Interviewer: The starting design is a nanobody against a bacterial NifU C-terminal domain-containing protein, with both chains numbered sequentially.

Target: MNARQLQDALRDLLEAVMFARDDADDPANELAEHVEGIRQIATYDDVGTLTRDKGLVIEARDGAEFQLTIVQSRPAACSPACDASVGGEEDSR

Starting binder: QVQLVESGGALVQPGGSLRLSCAASGFTGDIRMTRWYRQAPGKEREWVAGMLLTTGKLSYEDSVKGRFTISRDDARNTVYLQMNSLKPEDTAVYYCNVYYNRDYWGQGTQVTVSS

Modelled complex:
Amino acid sequence: MNARQLQDALRDLLEAVMFARDDADDPANELAEHVEGIRQIATYDDVGTLTRDKGLVIEARDGAEFQLTIVQSRPAACSPACDASVGGEEDSR
Amino acid sequence: QVQLVESGGALVQPGGSLRLSCAASGFTGDIRMTRWYRQAPGKEREWVAGMLLTTGKLSYEDSVKGRFTISRDDARNTVYLQMNSLKPEDTAVYYCNVYYNRDYWGQGTQVTVSS
Repeated sequence: MNARQLQDALRDLLEAVMFARDDADDPANELAEHVEGIRQIATYDDVGTLTRDKGLVIEARDGAEFQLTIVQSRPAACSPACDASVGGEEDSR
Repeated sequence: QVQLVESGGALVQPGGSLRLSCAASGFTGDIRMTRWYRQAPGKEREWVAGMLLTTGKLSYEDSVKGRFTISRDDARNTVYLQMNSLKPEDTAVYYCNVYYNRDYWGQGTQVTVSS
């Protein structure tokens, strides 16, 4: 998983709960209290930030704005194929 | 620029049908949610129906379940609200809402259900 995928997954999850907020019969409606104060979510890609960072811009119902920046603290572990692909998957030199 | 244009509102008799349309243009990315709201004179605006476009999930307010259907024409970037078995209490201005990275609203279309 990379930061872009995490950014998009978090947005999708939060928006699904926000969508369920209107419908008392939605199974996710019981989670709606956790997003009650959220009006809108955009990704850093949507707003065109000057940085390559990934994250969410969250606008609250009271007009406050928050930025949640995703910082990858260590690289992804090798996939199962990494042990077989020293020097690259397509080329061993 | 993003624009939403609602249409299809009319005067109809009880038991009749209407299809409302919401034509969306000017978006630079994928619409993520769409919803219909309505507001009767002297009342607060209320949610009617929604579609979560990322999953295809549909949602309806209890009083319209089985009578109203929200749908989308991807090729025309248009959202519809098919309203069947209309009742006098469905009389309202109907508003289209589209969520992309923020909420966008149409100006509304009047639906009147009266003998």

How does it sit?

Designer: Its CDR1 and CDR2 lie against a target helix bearing Arg11, Asp12, Glu15 and Phe19. CDR2 and the framework meet the acidic loop that follows, from Asp22 to Asp26, while CDR3 reaches the strand at Gln40 and Ile41. All structures and outcomes here are computed, and none has been measured. Each variant builds on the reference, the best design so far.

Interviewer: The binder's Arg32 forms salt bridges with target Asp12 and Glu15 and lies against Arg11. Its Leu52 touches target Ala16 and Phe19. Does p.Arg32Ile + p.Leu52Trp leave predicted affinity intact?

Designer: No, it drops sharply, with no reliable pose. Isoleucine cannot form salt bridges and tryptophan may crowd the helix, but either could be responsible.

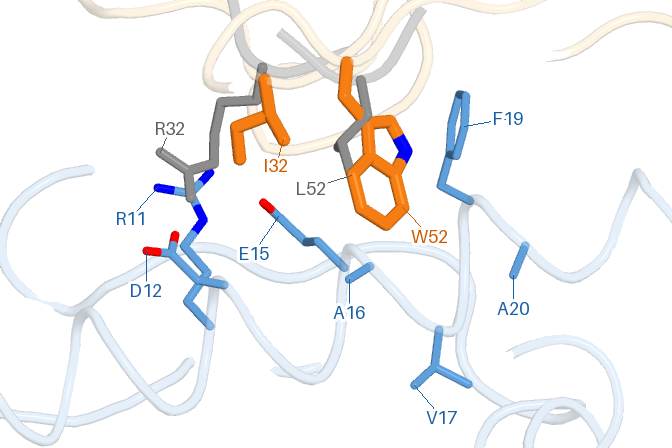
The p.Arg32Ile + p.Leu52Trp variant overlaid on the reference pose near Asp12, Glu15 and Phe19, with old side chains gray, new ones orange and target residues blue. Here and below, any dashes link polar atoms that lie close in one sampled model; the description keeps to bonds found in a majority of the models.

Interviewer: The binder's Tyr99 hydrogen-bonds to target Glu15 and the Ile41 backbone, and touches Gln40. Is p.Leu52Tyr + p.Tyr99Gln a stronger or weaker predicted binder?

Designer: Much weaker, and its placement is uncertain. Position 52 gains bulk while 99 loses its ring, and I cannot separate those effects.

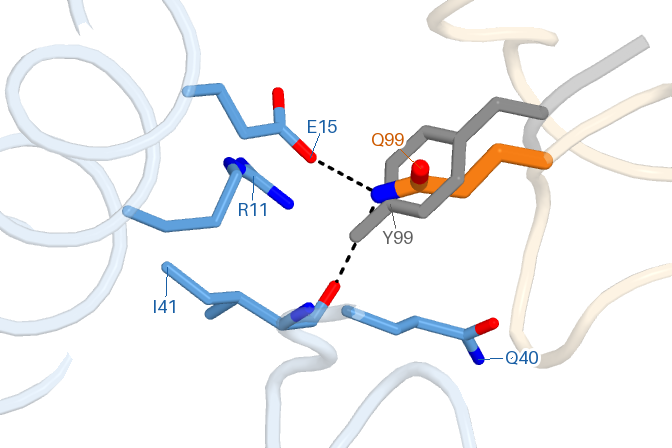
The p.Tyr99Gln mutation with target Glu15, Gln40 and Ile41.

Interviewer: Ser59, in CDR2, rests against target Phe19 and Asp23. Does p.Ser59His strengthen predicted binding?

Designer: No, it gets far weaker, with no dependable pose. A rigid ring may fit poorly where serine sits.

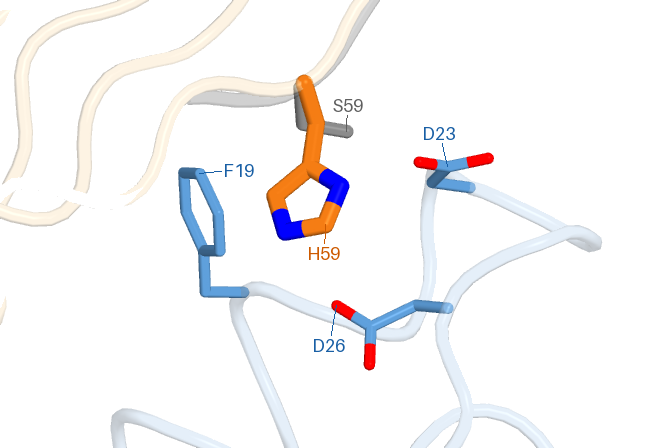
The p.Ser59His variant overlaid on the reference pose near target Phe19 and Asp23.

Interviewer: Back to the binder's Arg32 and its salt bridges. Is p.Arg32Phe favourable or unfavourable in the model?

Designer: Strongly unfavourable, and the complex is poorly defined. This mutation stands alone, so arginine itself seems important, probably because its charge complements target Asp12 and Glu15.

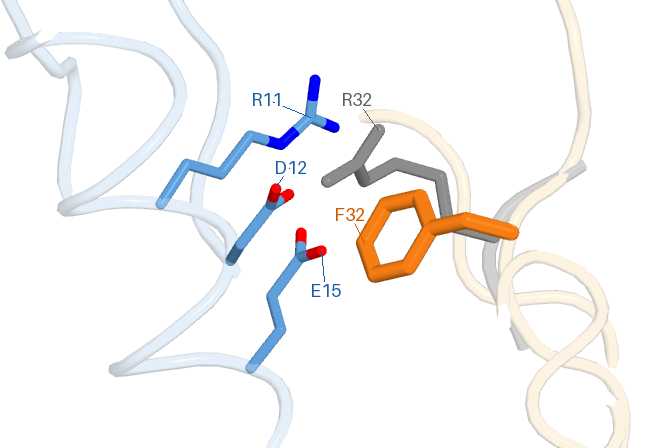
The p.Arg32Phe variant overlaid on the reference pose near target Arg11, Asp12 and Glu15.

Interviewer: Asp103, in CDR3, hydrogen-bonds through its backbone to target Gln40. Does p.Asp103Gly gain or lose predicted affinity?

Designer: It loses a great deal and finds no convincing pose. The contacts don't explain that, since glycine keeps the backbone. It may loosen the loop, or the charge may matter.

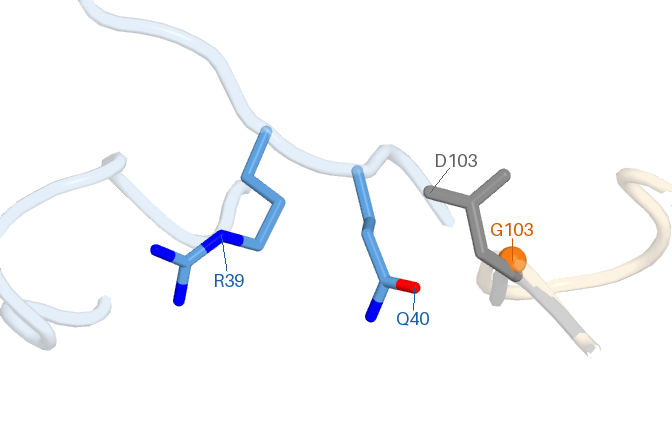
The p.Asp103Gly variant overlaid on the reference pose near target Arg39 and Gln40.

Interviewer: The binder's Leu52 covers target Ala16 and Phe19. Does p.Leu52Asn preserve modelled affinity?

Designer: No, it falls steeply, and no pose is trustworthy. Asparagine is similar in size but polar, which suggests this patch needs a nonpolar partner.

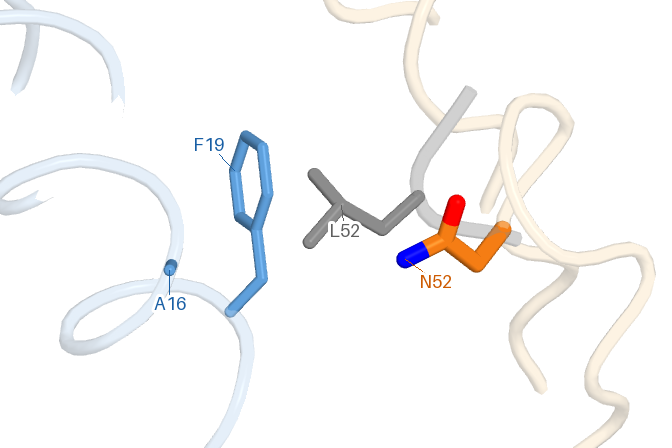
The p.Leu52Asn mutation with target Ala16 and Phe19.

Interviewer: Take the binder's Ser59, beside target Asp23, and Tyr99, bonded to Glu15 and Ile41. Is p.Ser59Asp + p.Tyr99Thr predicted to be stronger or weaker?

Designer: Far weaker, with no settled placement. Aspartate could repel the acidic loop, and threonine is probably too short to replace tyrosine. Either might be enough.

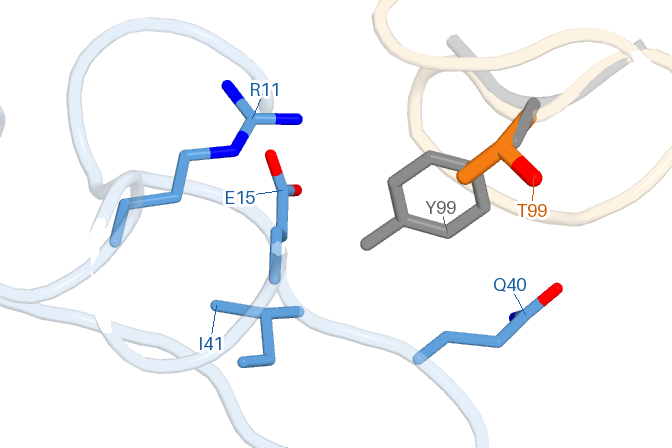
The p.Tyr99Thr mutation overlaid on the reference pose near target Glu15, Gln40 and Ile41.

Interviewer: Return to the binder's Asp103 and its backbone bond to target Gln40. Does p.Asp103Glu strengthen computed binding?

Designer: No, it stays about the same, so the reference is unchanged. Glutamate forms a salt bridge with target Arg21, but the Gln40 bond goes, perhaps an even trade. Unlike glycine, it keeps the charge and a side chain.

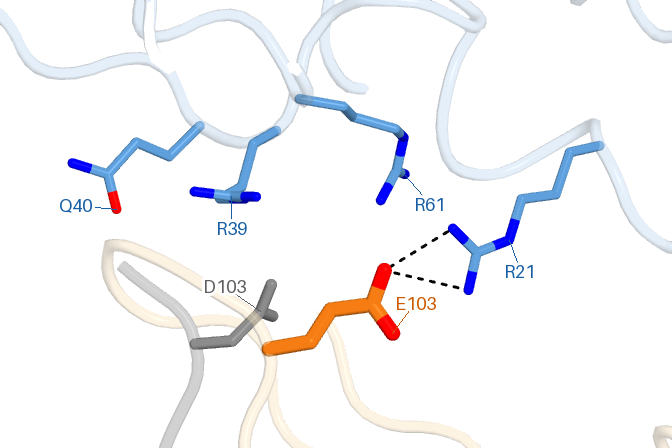
The p.Asp103Glu mutation with target Arg21 and Gln40.

Interviewer: Next to the binder's salt-bridging Arg32, Met33 lies on target Glu15 and Phe19. Is p.Arg32Glu + p.Met33Leu favourable for predicted binding?

Designer: It is very unfavourable, with no credible pose. Putting an acid beside target Asp12 and Glu15 is the likely problem, though leucine's share is unknown.

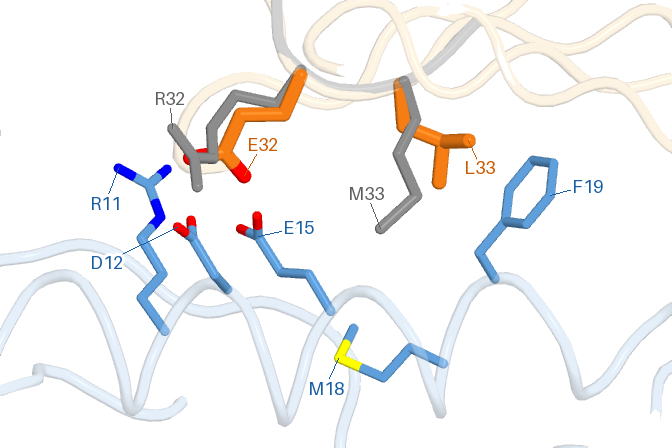
The p.Arg32Glu + p.Met33Leu variant overlaid on the reference pose near target Asp12, Glu15 and Phe19.

Interviewer: The binder's Tyr99 spans target Glu15, Gln40 and Ile41. Does p.Tyr99Leu alone gain or lose modelled affinity?

Designer: It loses heavily, and the pose is unresolved. Being hydrophobic is apparently not enough here. The ring, the hydroxyl or both could matter.

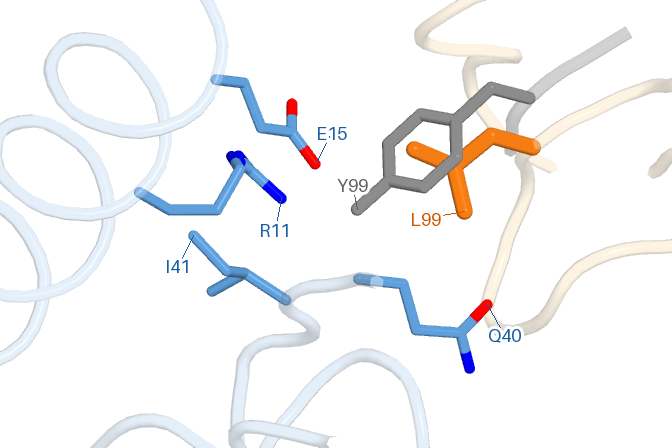
The p.Tyr99Leu mutation with target Glu15, Gln40 and Ile41.

Interviewer: The binder's Met33 and Tyr99 both touch target Glu15. Does p.Met33Phe + p.Tyr99Phe leave predicted affinity intact?

Designer: It actually increases, and this variant becomes the reference. Phe33 keeps the contacts with target Glu15 and Phe19 and adds Met18. Phe99 gives up tyrosine's hydrogen bonds and lies on Glu15 and Met18. The binder's Arg35 trades its Asp22 salt bridge for contact with Phe19 and a hydrogen bond to the Arg21 backbone, while its Lys57 and Ser59 ease off Phe19.

Burying Met18 under aromatic rings plausibly explains the gain, though neither mutation can claim it alone. The hydroxyl at 99 looks dispensable in this pairing.

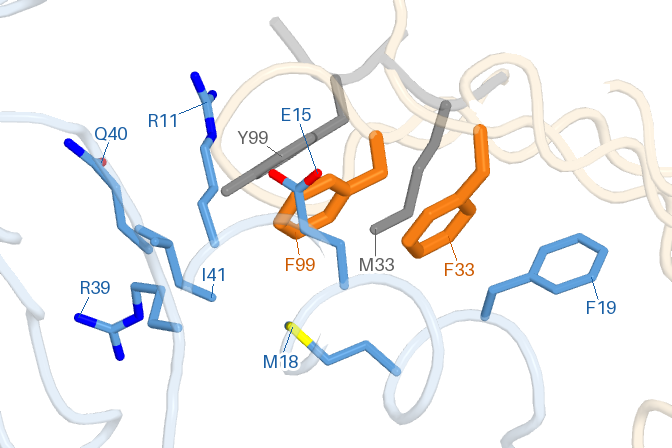
The p.Met33Phe + p.Tyr99Phe mutations with target Glu15, Met18 and Phe19.

Interviewer: The binder's Arg32 still has its salt bridges, and its Arg102 lies against target Gln40 and the like-charged Arg39. Is p.Arg32Asn + p.Arg102Asp expected to bind more strongly or more weakly?

Designer: Much more weakly, with no reliable pose. An acid near Arg39 looks sensible, but any benefit may be masked by losing Arg32.

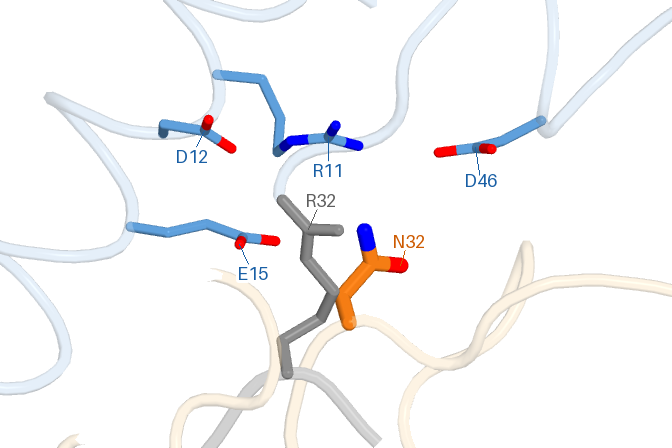
The p.Arg32Asn mutation with target Arg11, Asp12 and Glu15.

Interviewer: The binder's Ser59 now only grazes target Phe19 and Asp23. Its Asn101 touches Gln40 and pairs backbone to backbone with Ile41. Does p.Ser59Trp + p.Asn101Gln strengthen predicted binding?

Designer: No, it gets far weaker, and the placement is doubtful. As with histidine, a ring at 59 may not fit, but glutamine could also disturb the strand pairing.

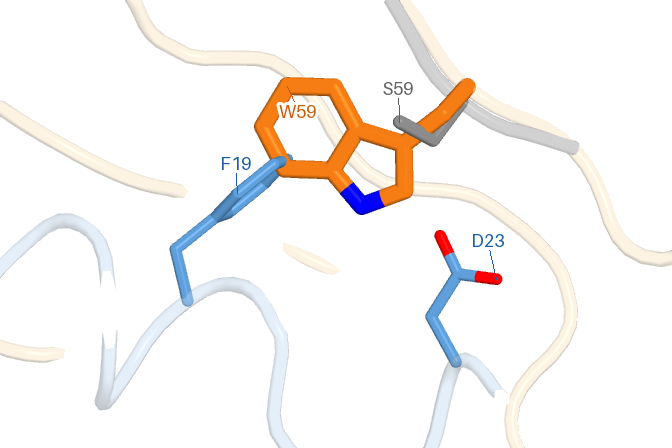
The p.Ser59Trp mutation overlaid on the reference pose near target Phe19 and Asp23.

Interviewer: The binder's Phe99 rests on target Glu15 and Met18. Is p.Phe99Glu favourable or unfavourable in the prediction?

Designer: Strongly unfavourable, although Glu99 forms salt bridges with target Arg21 and Arg61. The interface rearranges: the binder's Arg32 leaves Asp12 and pairs with Asp46, and its Arg35 leaves Phe19 for Asp22. The new charge pairs apparently cannot replace the ring's packing on the helix.

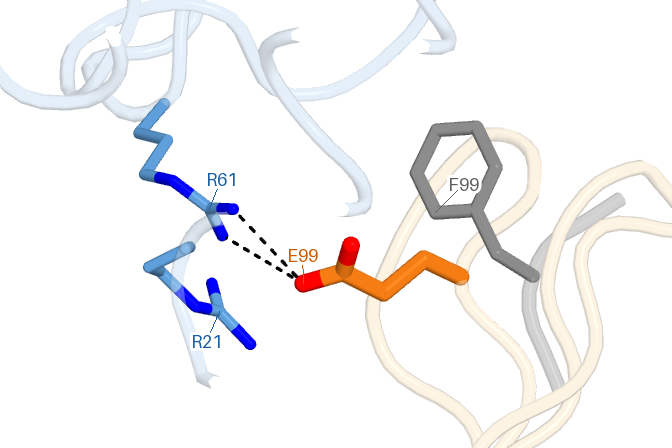
The p.Phe99Glu mutation with target Arg21 and Arg61, the earlier binder overlaid on the new pose.

Interviewer: Again the binder's Asn101, against target Gln40 and paired with Ile41. Does p.Asn101His gain or lose predicted affinity?

Designer: It gains, and is carried forward in the new reference. His101 keeps both contacts, adds packing on target Ala42 and Asp46, and hydrogen-bonds to Asp46. A polar ring seems to fill this spot better, outweighing the contacts that the binder's Phe33 loses with Glu15 and its Leu52 with Ala16.

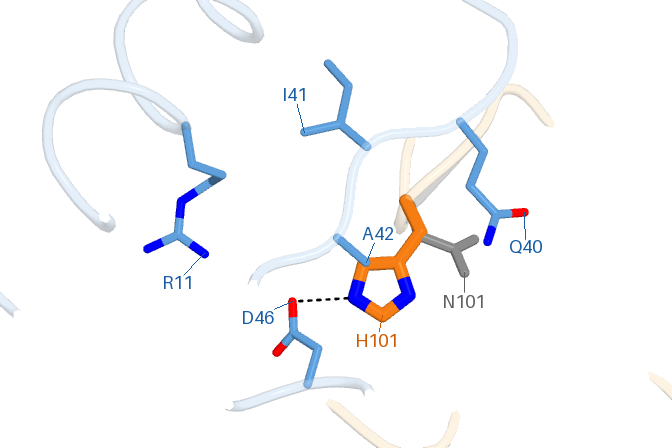
The p.Asn101His mutation with target Gln40, Ile41, Ala42 and Asp46.

Interviewer: The binder's Arg35 touches target Phe19 and bonds to the backbone of Arg21, close to its positive charge. Ser59 still only brushes the target. Does p.Arg35Lys + p.Ser59Arg leave computed affinity intact?

Designer: Yes, it is about level, and the reference stays. Lys35 bonds to the backbone of target Met18, Phe19 and Arg21. Arg59 lies on Phe19 and Asp26 and forms a salt bridge with Asp23, but the binder's Lys65 loses its own with Asp25. These changes may cancel. Position 59 can evidently hold something long and flexible, at least alongside Lys35.

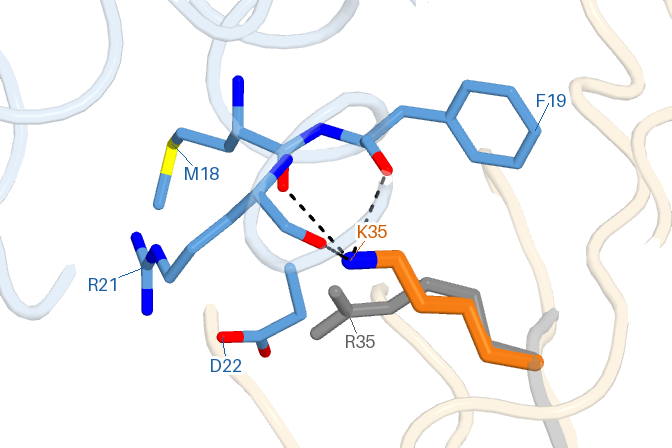
The p.Arg35Lys mutation with target Met18, Phe19 and Arg21.

Interviewer: With the binder's Phe99 still on target Glu15 and Met18, is p.Phe99Pro a stronger or weaker predicted binder?

Designer: Far weaker, with no believable pose. Proline removes the aromatic ring and constrains the backbone, which may distort CDR3.

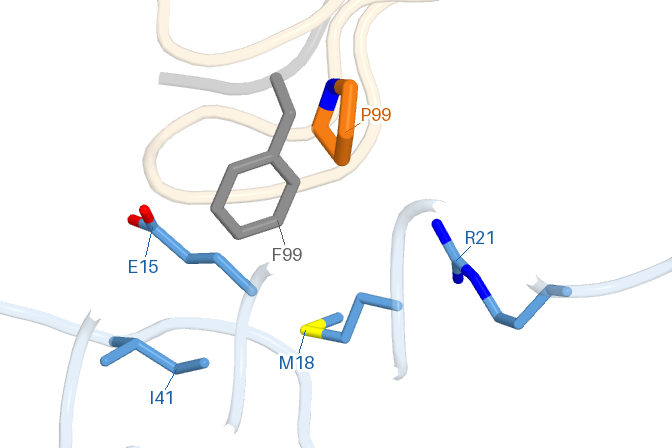
The p.Phe99Pro variant overlaid on the reference pose near target Glu15 and Met18.

Interviewer: Which design is best overall?

Designer: The one carrying p.Met33Phe + p.Tyr99Phe + p.Asn101His. It is predicted to bind far better than the start, with a confidently modelled interface.

Final binder: QVQLVESGGALVQPGGSLRLSCAASGFTGDIRFTRWYRQAPGKEREWVAGMLLTTGKLSYEDSVKGRFTISRDDARNTVYLQMNSLKPEDTAVYYCNVFYHRDYWGQGTQVTVSS

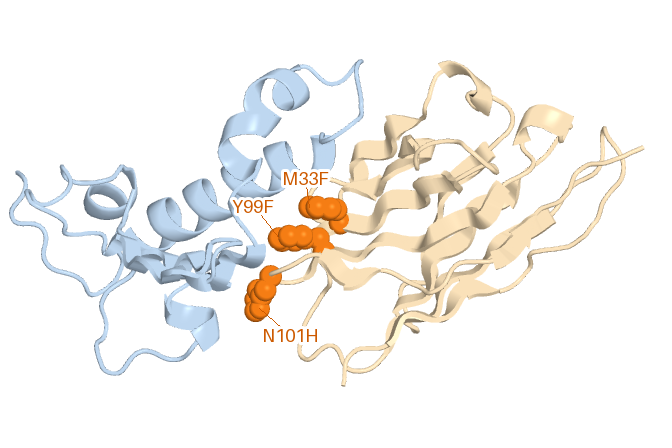
The final complex, with the target pale blue, the binder pale orange and side chains that differ from the start as orange spheres.

Interviewer: So what does this target want from a binder?

Designer: The predictions favour nonpolar cover over its Met18 and Phe19, supplied by the binder's Phe33, Phe99 and Leu52, with complementary charges around it. The binder's Arg32 pairs with Asp12 and Glu15, its Lys57 and Lys65 meet the acidic loop, and its Asp103 now pairs with Arg21. Along the target strand, they favour histidine at binder position 101, which keeps the backbone pairing with Ile41 and reaches Asp46.

They disfavour replacing Arg32, losing the aromatic ring at 99, polar asparagine at 52, histidine at 59 and glycine at 103. Large rings at 52, and tryptophan or aspartate at 59, are also suspect, though they appear only alongside other mutations. A new salt bridge is no guarantee of better predicted binding, especially when it costs packing on the helix.